# Reading a nanobody's interface with a STAS domain protein

The target is a STAS domain-containing protein from Nocardioides, and the sequence shown may be just one domain of it. The binder is a nanobody. Every structure and binding effect described here is a computational prediction, not a measurement.

Target: MHEPSPLPTLLKISLVPDAPYLFLDLGGELDLSGVGEVPMHAYADRRDITTVLVDLGELTFCDATGLRTLLSFQHAQEELGRTVSVVRASPVVWRLMRICGLTERLEFTPQLDTAV

Starting nanobody: QVQLQESGGGLVQAGGSLRLSCAASERSPDIVEIGWFRQGPGKEREFAAAIFWNLPITYYADSVKGRFTISRDNDKNTVYLQMNSLKPDDTAVYYCAALLPNSSGSRYSASAYGYWGQGTQVTVSS

In silico complex, binder last:
């Protein structure tokens, strides 16, 4: 009998408050196996945080479940009164977000929104 | 294509101050941030500080936080690194580099940065 391996999540999360900013860096793979690790209400008790900046430059894979999770995170943080922007994405992830039609749903900085 | 040029390095005594400049050849709309990296003798380039190109957002490596301040003069397309309370361990070649919006890798890693200046030497004597 073969024991199932743990889900092959390689999601790495760095979440660093530096008021008024909260930096969220995601690396590795964001899919069903890692969805539960994204902290939707991170630092909710910190009233000095007004802006959340998301860096996806280390993310090597993201699927539709992963992108939906990013949208949920954005909405959860916005309910705390914060703005959330994606400031960077690797070329592979950026292309996937465009193919999936989510570039219109996630908030991006102007530089990323116009990158080719 | 943007070109970056560092200046302001030199020899300074421990406890002293220097201000480095990173001049960009033009105001490029495709830069997320300008980062300062430093490379000490026999070491890899390591992150020191960064400022977003178009937002008032800065951040620092723990080793320089509180002593270094990064700022920007948009009229001159120039980023400054004010270095106070300098220590001999701050001795390094300092480079500025641009982070592009569709780049890969950690923003704390030199490998994620694209356009690089040629570097300016900072030497802190005891």
């Amino acid at each position: 009998m073969h024991e199932p391996s743990p889900l092959p999540t390689l999601l790495k999360i760095s979440l660093v408050p530096d008021a008024p900013y909260l930096f969220l860096d995601l690396g590795g793979e964001l899919d069903l196996s890692g969805v539960g690790e994204v902290p939707m209400h991170a630092y909710a008790d910190r009233r000095d945080i007004t802006t959340v900046l998301v860096d996806l430059g280390e993310l090597t894979f993201c699927d539709a479940t992963g992108l939906r999770t990013l949208l949920s995170f954005q909405h959860a943080q916005e309910e705390l009164g914060r703005t959330v922007s994606v400031v960077r994405a690797s070329p592979v992830v950026w292309r996937l977000m465009r193919i999936c039609g989510l570039t219109e749903r996630l908030e991006f900085t102007p530089q990323l929104d116009t990158a080719v | 294509q943007v070109q970056l040029q560092e200046s302001g390095g030199g020899l300074v005594q421990a406890g002293g101050s220097l201000r480095l400049s990173c001049a960009a050849s033009e105001r490029s709309p495709d830069i997320v941030e300008i980062g300062w990296f430093r490379q000490g003798p026999g070491k890899e380039r390591e992150f020191a500080a960064a400022i977003f190109w178009n937002l008032p957002i800065t951040y620092y490596a723990d080793s320089v936080k509180g002593r270094f301040t990064i700022s920007r003069d948009n009229d001159k397309n120039t980023v400054y690194l004010q270095m106070n309370s300098l220590k001999p361990d701050d001795t390094a070649v300092y480079y500025c580099a641009a982070l592009l919006p569709n780049s890969s890798g950690s923003r704390y890693s030199a490998s994620a940065y694209g356009y690089w200046g040629q570097g300016t030497q900072v030497t802190v004597s005891s």

Residues are numbered sequentially along each chain, not by an antibody convention.

The site spans strands and neighboring loops. At the outset, the binder's CDR2 loop meets the target's hydrophobic Y21, F23, L53 and V87. CDR3 hydrogen-bonds to the target's G57, R88 and A89, and its R107 forms salt bridges with the target's D25 and D55. Each candidate is made from the incumbent, the best design so far, and compared with it.

## S104P

Does S104P affect how the nanobody binds? It doesn't appear to, in the prediction. Serine and proline at this CDR3 position both only graze the target's G57, R88, S90 and P91. The binder's S103 loses a hydrogen bond to R88 at no evident cost. The starting design remains the incumbent.

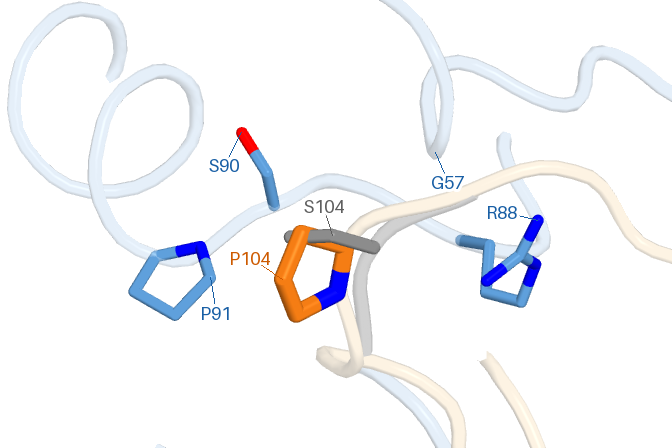
S104P beside the target's G57, R88, S90 and P91, with the old side chain gray, the new one orange and target residues blue. Only one of the repeated predictions is pictured each time, with dashes for its possible hydrogen bonds; the text goes by what most predictions agree on, which may be fewer bonds.

## P56V

Is the P56V candidate a poorer binder than the incumbent? No, it is predicted to be equivalent. The CDR2 proline's backbone hydrogen-bonds to the target's Y21, which valine merely brushes. A new hydrogen bond from the binder's D30 to the target's T114 may compensate. The change is not kept.

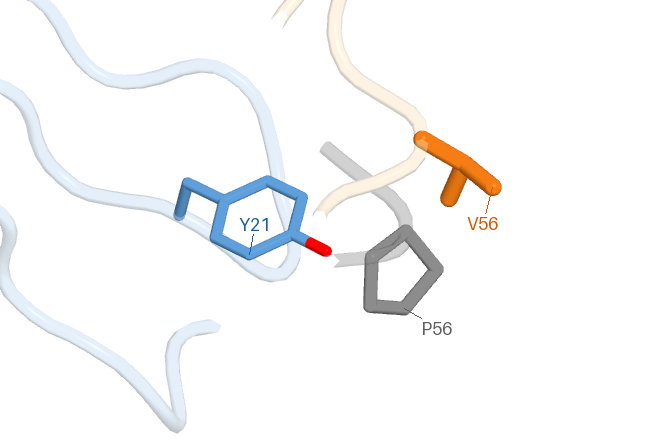
P56V beside the target's Y21.

## F52D, P101V and S104P

Do F52D, P101V and S104P reduce the binder's hold? Yes, the predicted hold is greatly reduced, and no reliable pose emerges.

In the incumbent, F52 of CDR2 rests on the target's V87. P101 of CDR3 makes a backbone hydrogen bond with A89 and lies against Q111, L112 and A115. Putting a charge on a hydrophobic surface or losing proline's rigidity could each be costly. S104P was harmless alone, but the blame cannot be assigned further. All three are dropped.

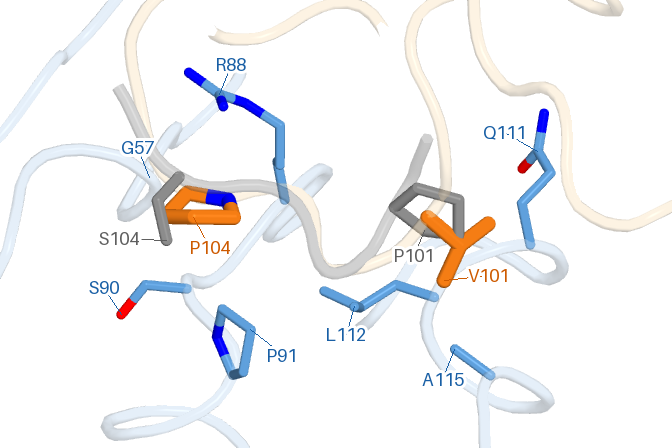
P101V and S104P laid onto the earlier design's pose, near the target's G57, R88, S90, P91, Q111, L112 and A115.

## Y59R

How would Y59R change the interaction? It is predicted to strengthen it greatly. The CDR2 tyrosine lies against the target's F23, yet arginine makes no lasting contact with the target, so the contacts do not explain the gain. This candidate becomes the incumbent.

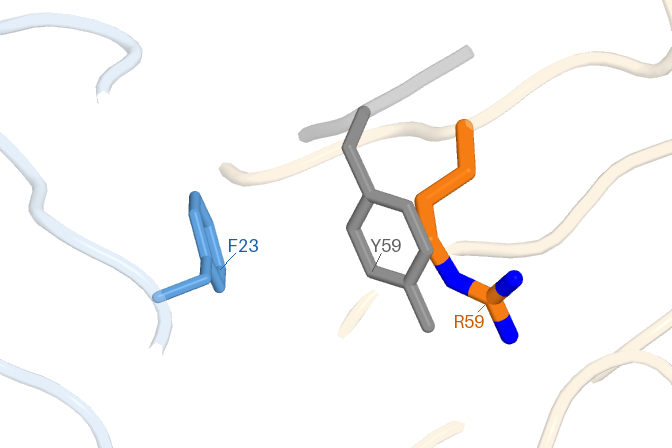
Y59R near the target's F23.

## L55I, I57V and N102L

Do L55I, I57V and N102L affect binding? They seem to: predicted binding improves.

In CDR2, position 55 goes from skimming the target's L53 to resting on Y21, while V57 keeps isoleucine's contacts with Y21 and F23. In CDR3, N102 only brushed A89, P91 and W94, whereas leucine settles against W94, L112, A115 and V116. The binder's F52 also gains contact with F23. Better hydrophobic packing is a plausible cause, though no single change can claim the credit. All three are carried forward.

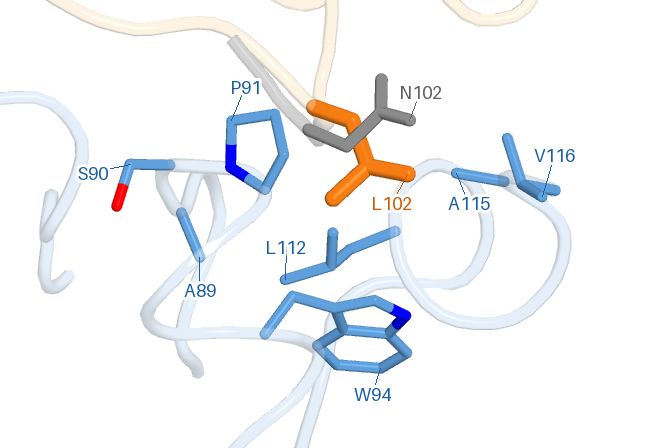
N102L among the target's A89, S90, P91, W94, L112, A115 and V116.

## L99F, L102F and S103A

Is the candidate with L99F, L102F and S103A a poorer binder? Yes, it is predicted to be far poorer, and it docks differently.

All three changes are in CDR3. Position 99 leaves the target's R88 and only grazes D25. Position 102 abandons the W94 patch for a surface including K12, I13, S14 and L26. A103 has no steady contact, where serine hydrogen-bonded to R88 and A89. Added bulk and a lost hydroxyl may together dislodge the loop. The incumbent stands.

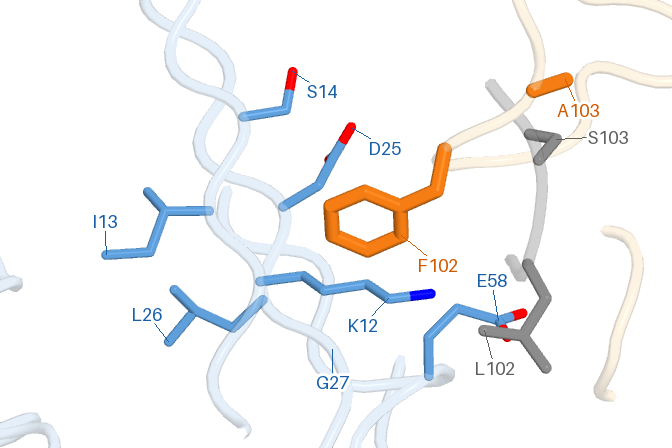
L102F and S103A, with the old binder laid onto the new pose, near the target's K12, I13, S14, D25, L26, G27 and E58.

## D30I, I55V and S104R

Do D30I, I55V and S104R loosen the hold on the target? Yes, the modelled hold is much weaker.

Position 30 in CDR1 stays marginal near the target's Q111, and V55 still meets Y21. R104 leans on S90, which serine only skimmed. The binder's R107 now sits close to the target's R88, so repulsion between positive charges may contribute, but the changes cannot be separated. None is kept.

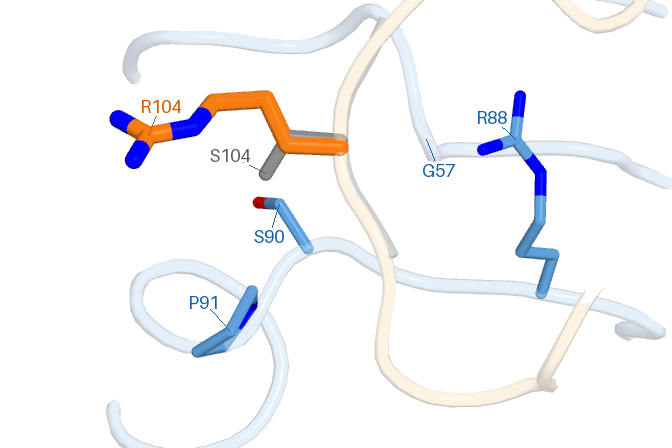
S104R beside the target's G57, R88, S90 and P91.

## F52Q

What would F52Q do to the interaction? It likely wouldn't change its predicted strength. Phenylalanine rests against the target's F23 and glutamine hardly reaches it, which suggests that this aromatic contact is dispensable. The incumbent keeps F52.

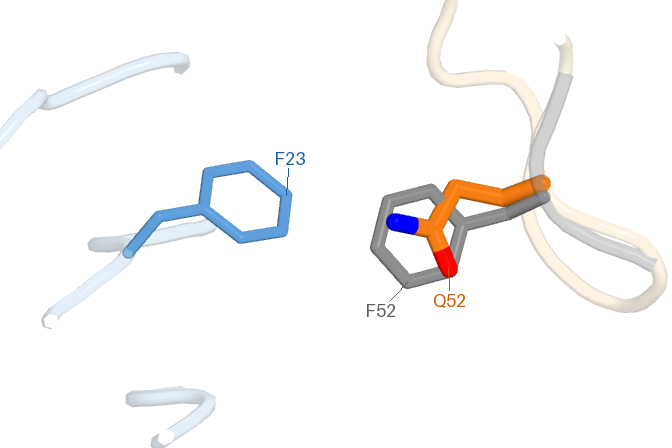
F52Q beside the target's F23.

## S103Q

Does S103Q make a difference to binding? It seems to: predicted binding weakens. Serine hydrogen-bonds to the target's R88 and pairs backbone to backbone with A89. Glutamine has only a backbone bond to R88, and although the binder's L100 gains another, R107 loses some packing against the target's D55. The longer side chain probably shifts the loop. Serine stays.

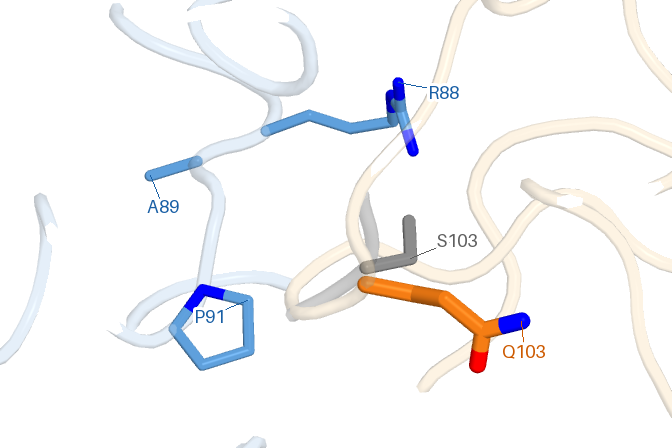
S103Q beside the target's R88, A89 and P91.

## L102Y

Is the L102Y candidate a poorer binder than the incumbent? Yes, a poorer one by prediction. Tyrosine keeps leucine's contact with the target's W94 but gives up L112, A115 and V116. A large ring with a polar tip may fit this hydrophobic patch badly. The change is set aside.

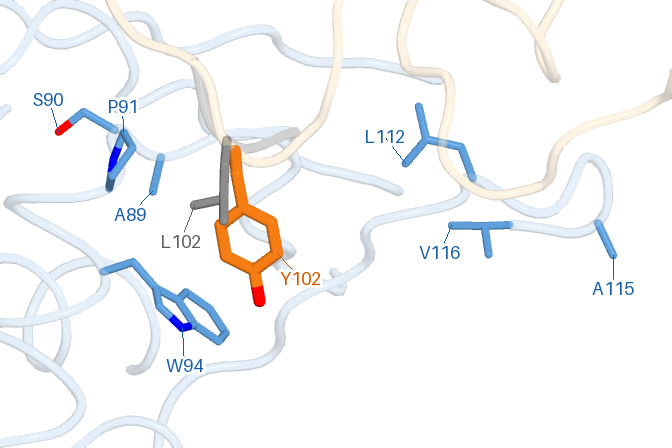
L102Y among the target's A89, S90, P91, W94, L112, A115 and V116.

## L102V

Does L102V reduce the binder's hold? No, the predicted hold becomes firmer. Valine also gives up the target's L112, A115 and V116, but it nestles against P91 and F108 as well as W94. The neighboring binder residue P101 trades L112 for F108. A compact hydrophobic side chain seems to seat this part of CDR3 better, and the candidate becomes the incumbent.

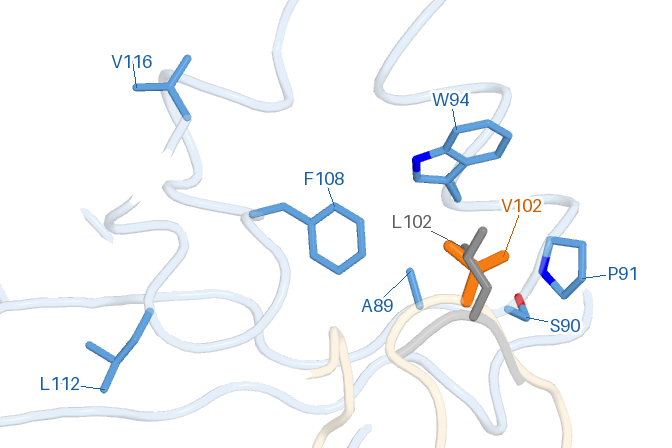
L102V among the target's A89, S90, P91, W94, F108, L112 and V116.

## G105L

How would G105L alter the interaction? It is expected to weaken it severely. This CDR3 position keeps its backbone hydrogen bonds to the target's G57 and R88, so the contacts offer no explanation. Glycine can adopt backbone angles that strain other residues, and the loop may need that freedom. Glycine is retained.

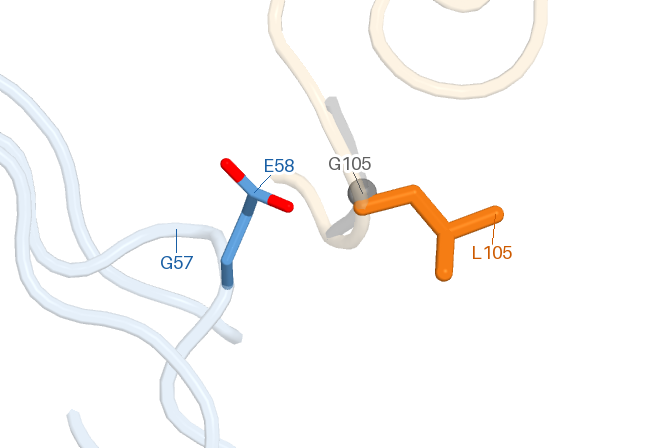
G105L beside the target's G57 and E58.

## S104Y

Does S104Y affect binding? It doesn't appear to, as modelled. Tyrosine lies against the target's E58, T60 and S90, where serine made only glancing contacts. Meanwhile the binder's P101 loses its packing with the target's F108 and P110, so gain and loss may cancel. The incumbent is unchanged.

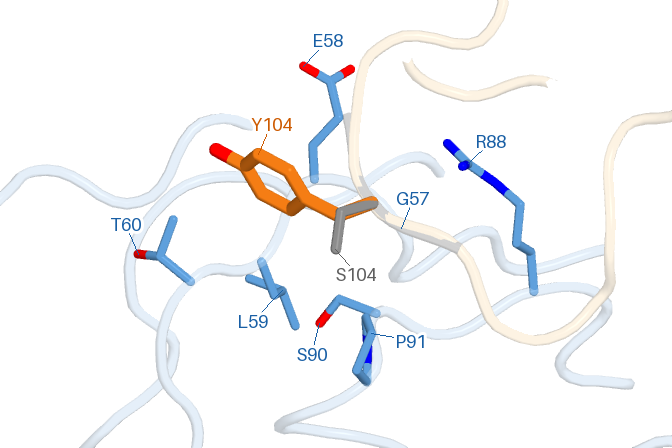
S104Y near the target's G57, E58, L59, T60, R88, S90 and P91.

## L99E

Is the L99E candidate a poorer binder? Yes, it is predicted to be. Like leucine, glutamate lies along the target's R88, and it adds a salt bridge there. However, it also brings negative charge close to the target's D55, and that repulsion may outweigh the new attraction. Leucine stays.

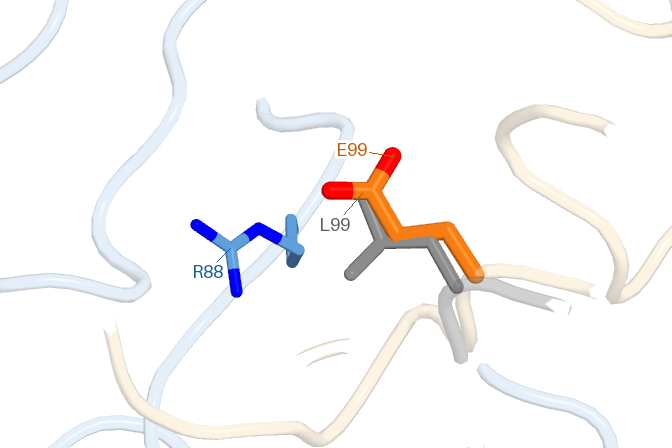
L99E beside the target's R88.

## V32F, F52Y and I55V

Do V32F, F52Y and I55V lessen the hold on the target? Yes, the computed hold is reduced. In CDR1, F32 keeps valine's contact with the target's V87 and extends to R88. Y52 still meets F23, and V55 still meets Y21. These contacts show no obvious defect, though a ring at 32 might crowd the interface. The candidate is discarded.

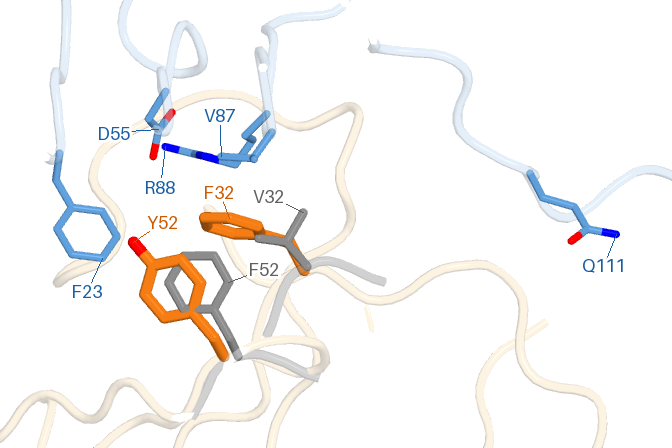
V32F and F52Y near the target's F23, D55, V87, R88 and Q111.

## F52Y

How would F52Y alone change the interaction? It likely wouldn't, according to the prediction. Tyrosine rests on the target's F23 as phenylalanine does, though the binder's P101 loses contact with the target's F108. The previous candidate's decline therefore probably involves V32F or I55V. The incumbent remains.

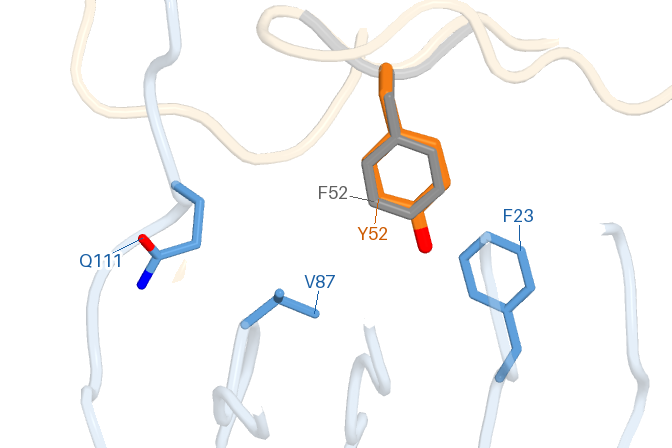
F52Y near the target's F23, V87 and Q111.

## V32S, S103Y and R107K

Do V32S, S103Y and R107K affect binding? They seem to: predicted binding weakens.

S32 leaves the target's V87 to hydrogen-bond with R88, which also gains a salt bridge from the binder's E33. Y103 keeps the backbone bond to A89 and adds a hydrogen bond to D55. K107 preserves the salt bridges to D25 and D55 but lies near the like-charged R88. The binder's G105 loses its bonds to G57 and R88. The new contacts apparently fail to repay these disturbances, and none of the changes is adopted.

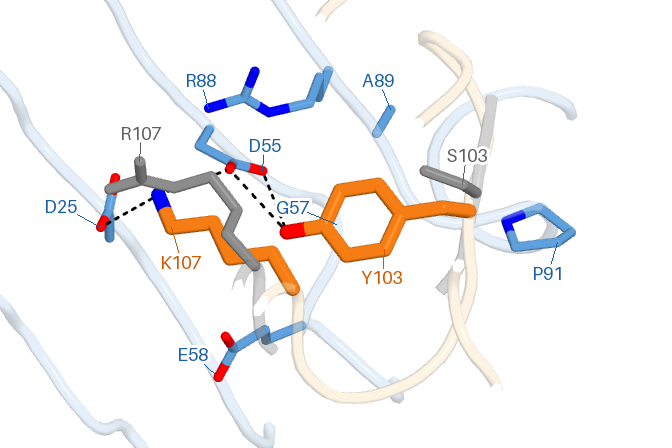
S103Y and R107K among the target's D25, D55, G57, E58, R88, A89 and P91.

## S103N

Is the S103N candidate a poorer binder than the incumbent? Yes, poorer in the prediction. Like glutamine, asparagine has only a backbone hydrogen bond to the target's R88 and loses the pairing with A89. The binder's V102 also slips off the target's F108, and R107 comes close to R88. Even a modestly larger side chain seems to unsettle the loop, so serine stays.

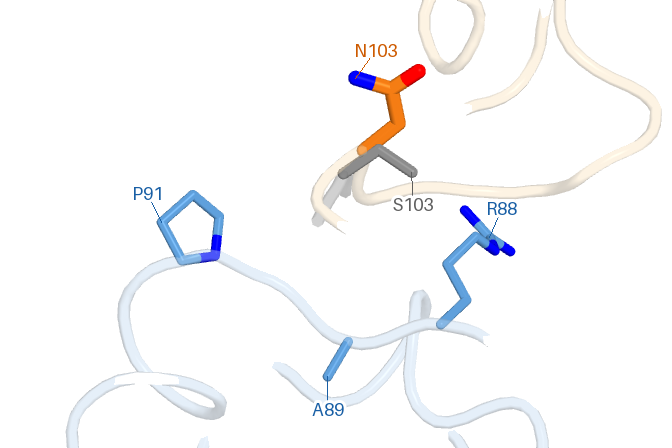
S103N beside the target's R88, A89 and P91.

## The resulting design

The best design is the incumbent established by L102V. Relative to the start it carries L55I, I57V, Y59R and N102V. It is predicted to bind far better, with a confidently modelled interface.

Final nanobody: QVQLQESGGGLVQAGGSLRLSCAASERSPDIVEIGWFRQGPGKEREFAAAIFWNIPVTRYADSVKGRFTISRDNDKNTVYLQMNSLKPDDTAVYYCAALLPVSSGSRYSASAYGYWGQGTQVTVSS

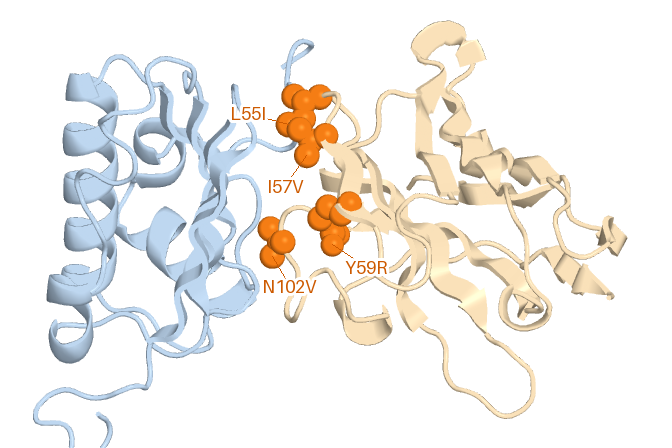
The whole final complex, with the target pale blue, the binder pale orange and side chains that differ from the start as orange spheres.

## What this target wants from a binder

The predictions favor a closely fitted CDR3. The binder's P101 and S103 pair with the backbone of the target's A89, while G105 bonds to G57 and R88. Serine at 103 does better than either amide, and glycine at 105 does far better than leucine. Position 102 favors a compact hydrophobic side chain against the target's P91, W94 and F108, with valine ahead of leucine and leucine ahead of tyrosine.

Around the target's R88, they favor leucine over glutamate at binder position 99. The binder's R107 supplies positive charge to the target's D25 and D55, though it is never changed alone.

Outside CDR3, the favored design has aliphatic I55 and V57 on the target's Y21 and F23, with V32 on V87. Arginine at 59 is strongly preferred to tyrosine for reasons the contacts do not reveal. Positions 52, 56 and 104 tolerate the single changes tried.

The predictions argue against added bulk at 102, 103 and 105, and against charges that land beside a like charge on the target. An extra contact is not enough if it disturbs the way CDR3 sits.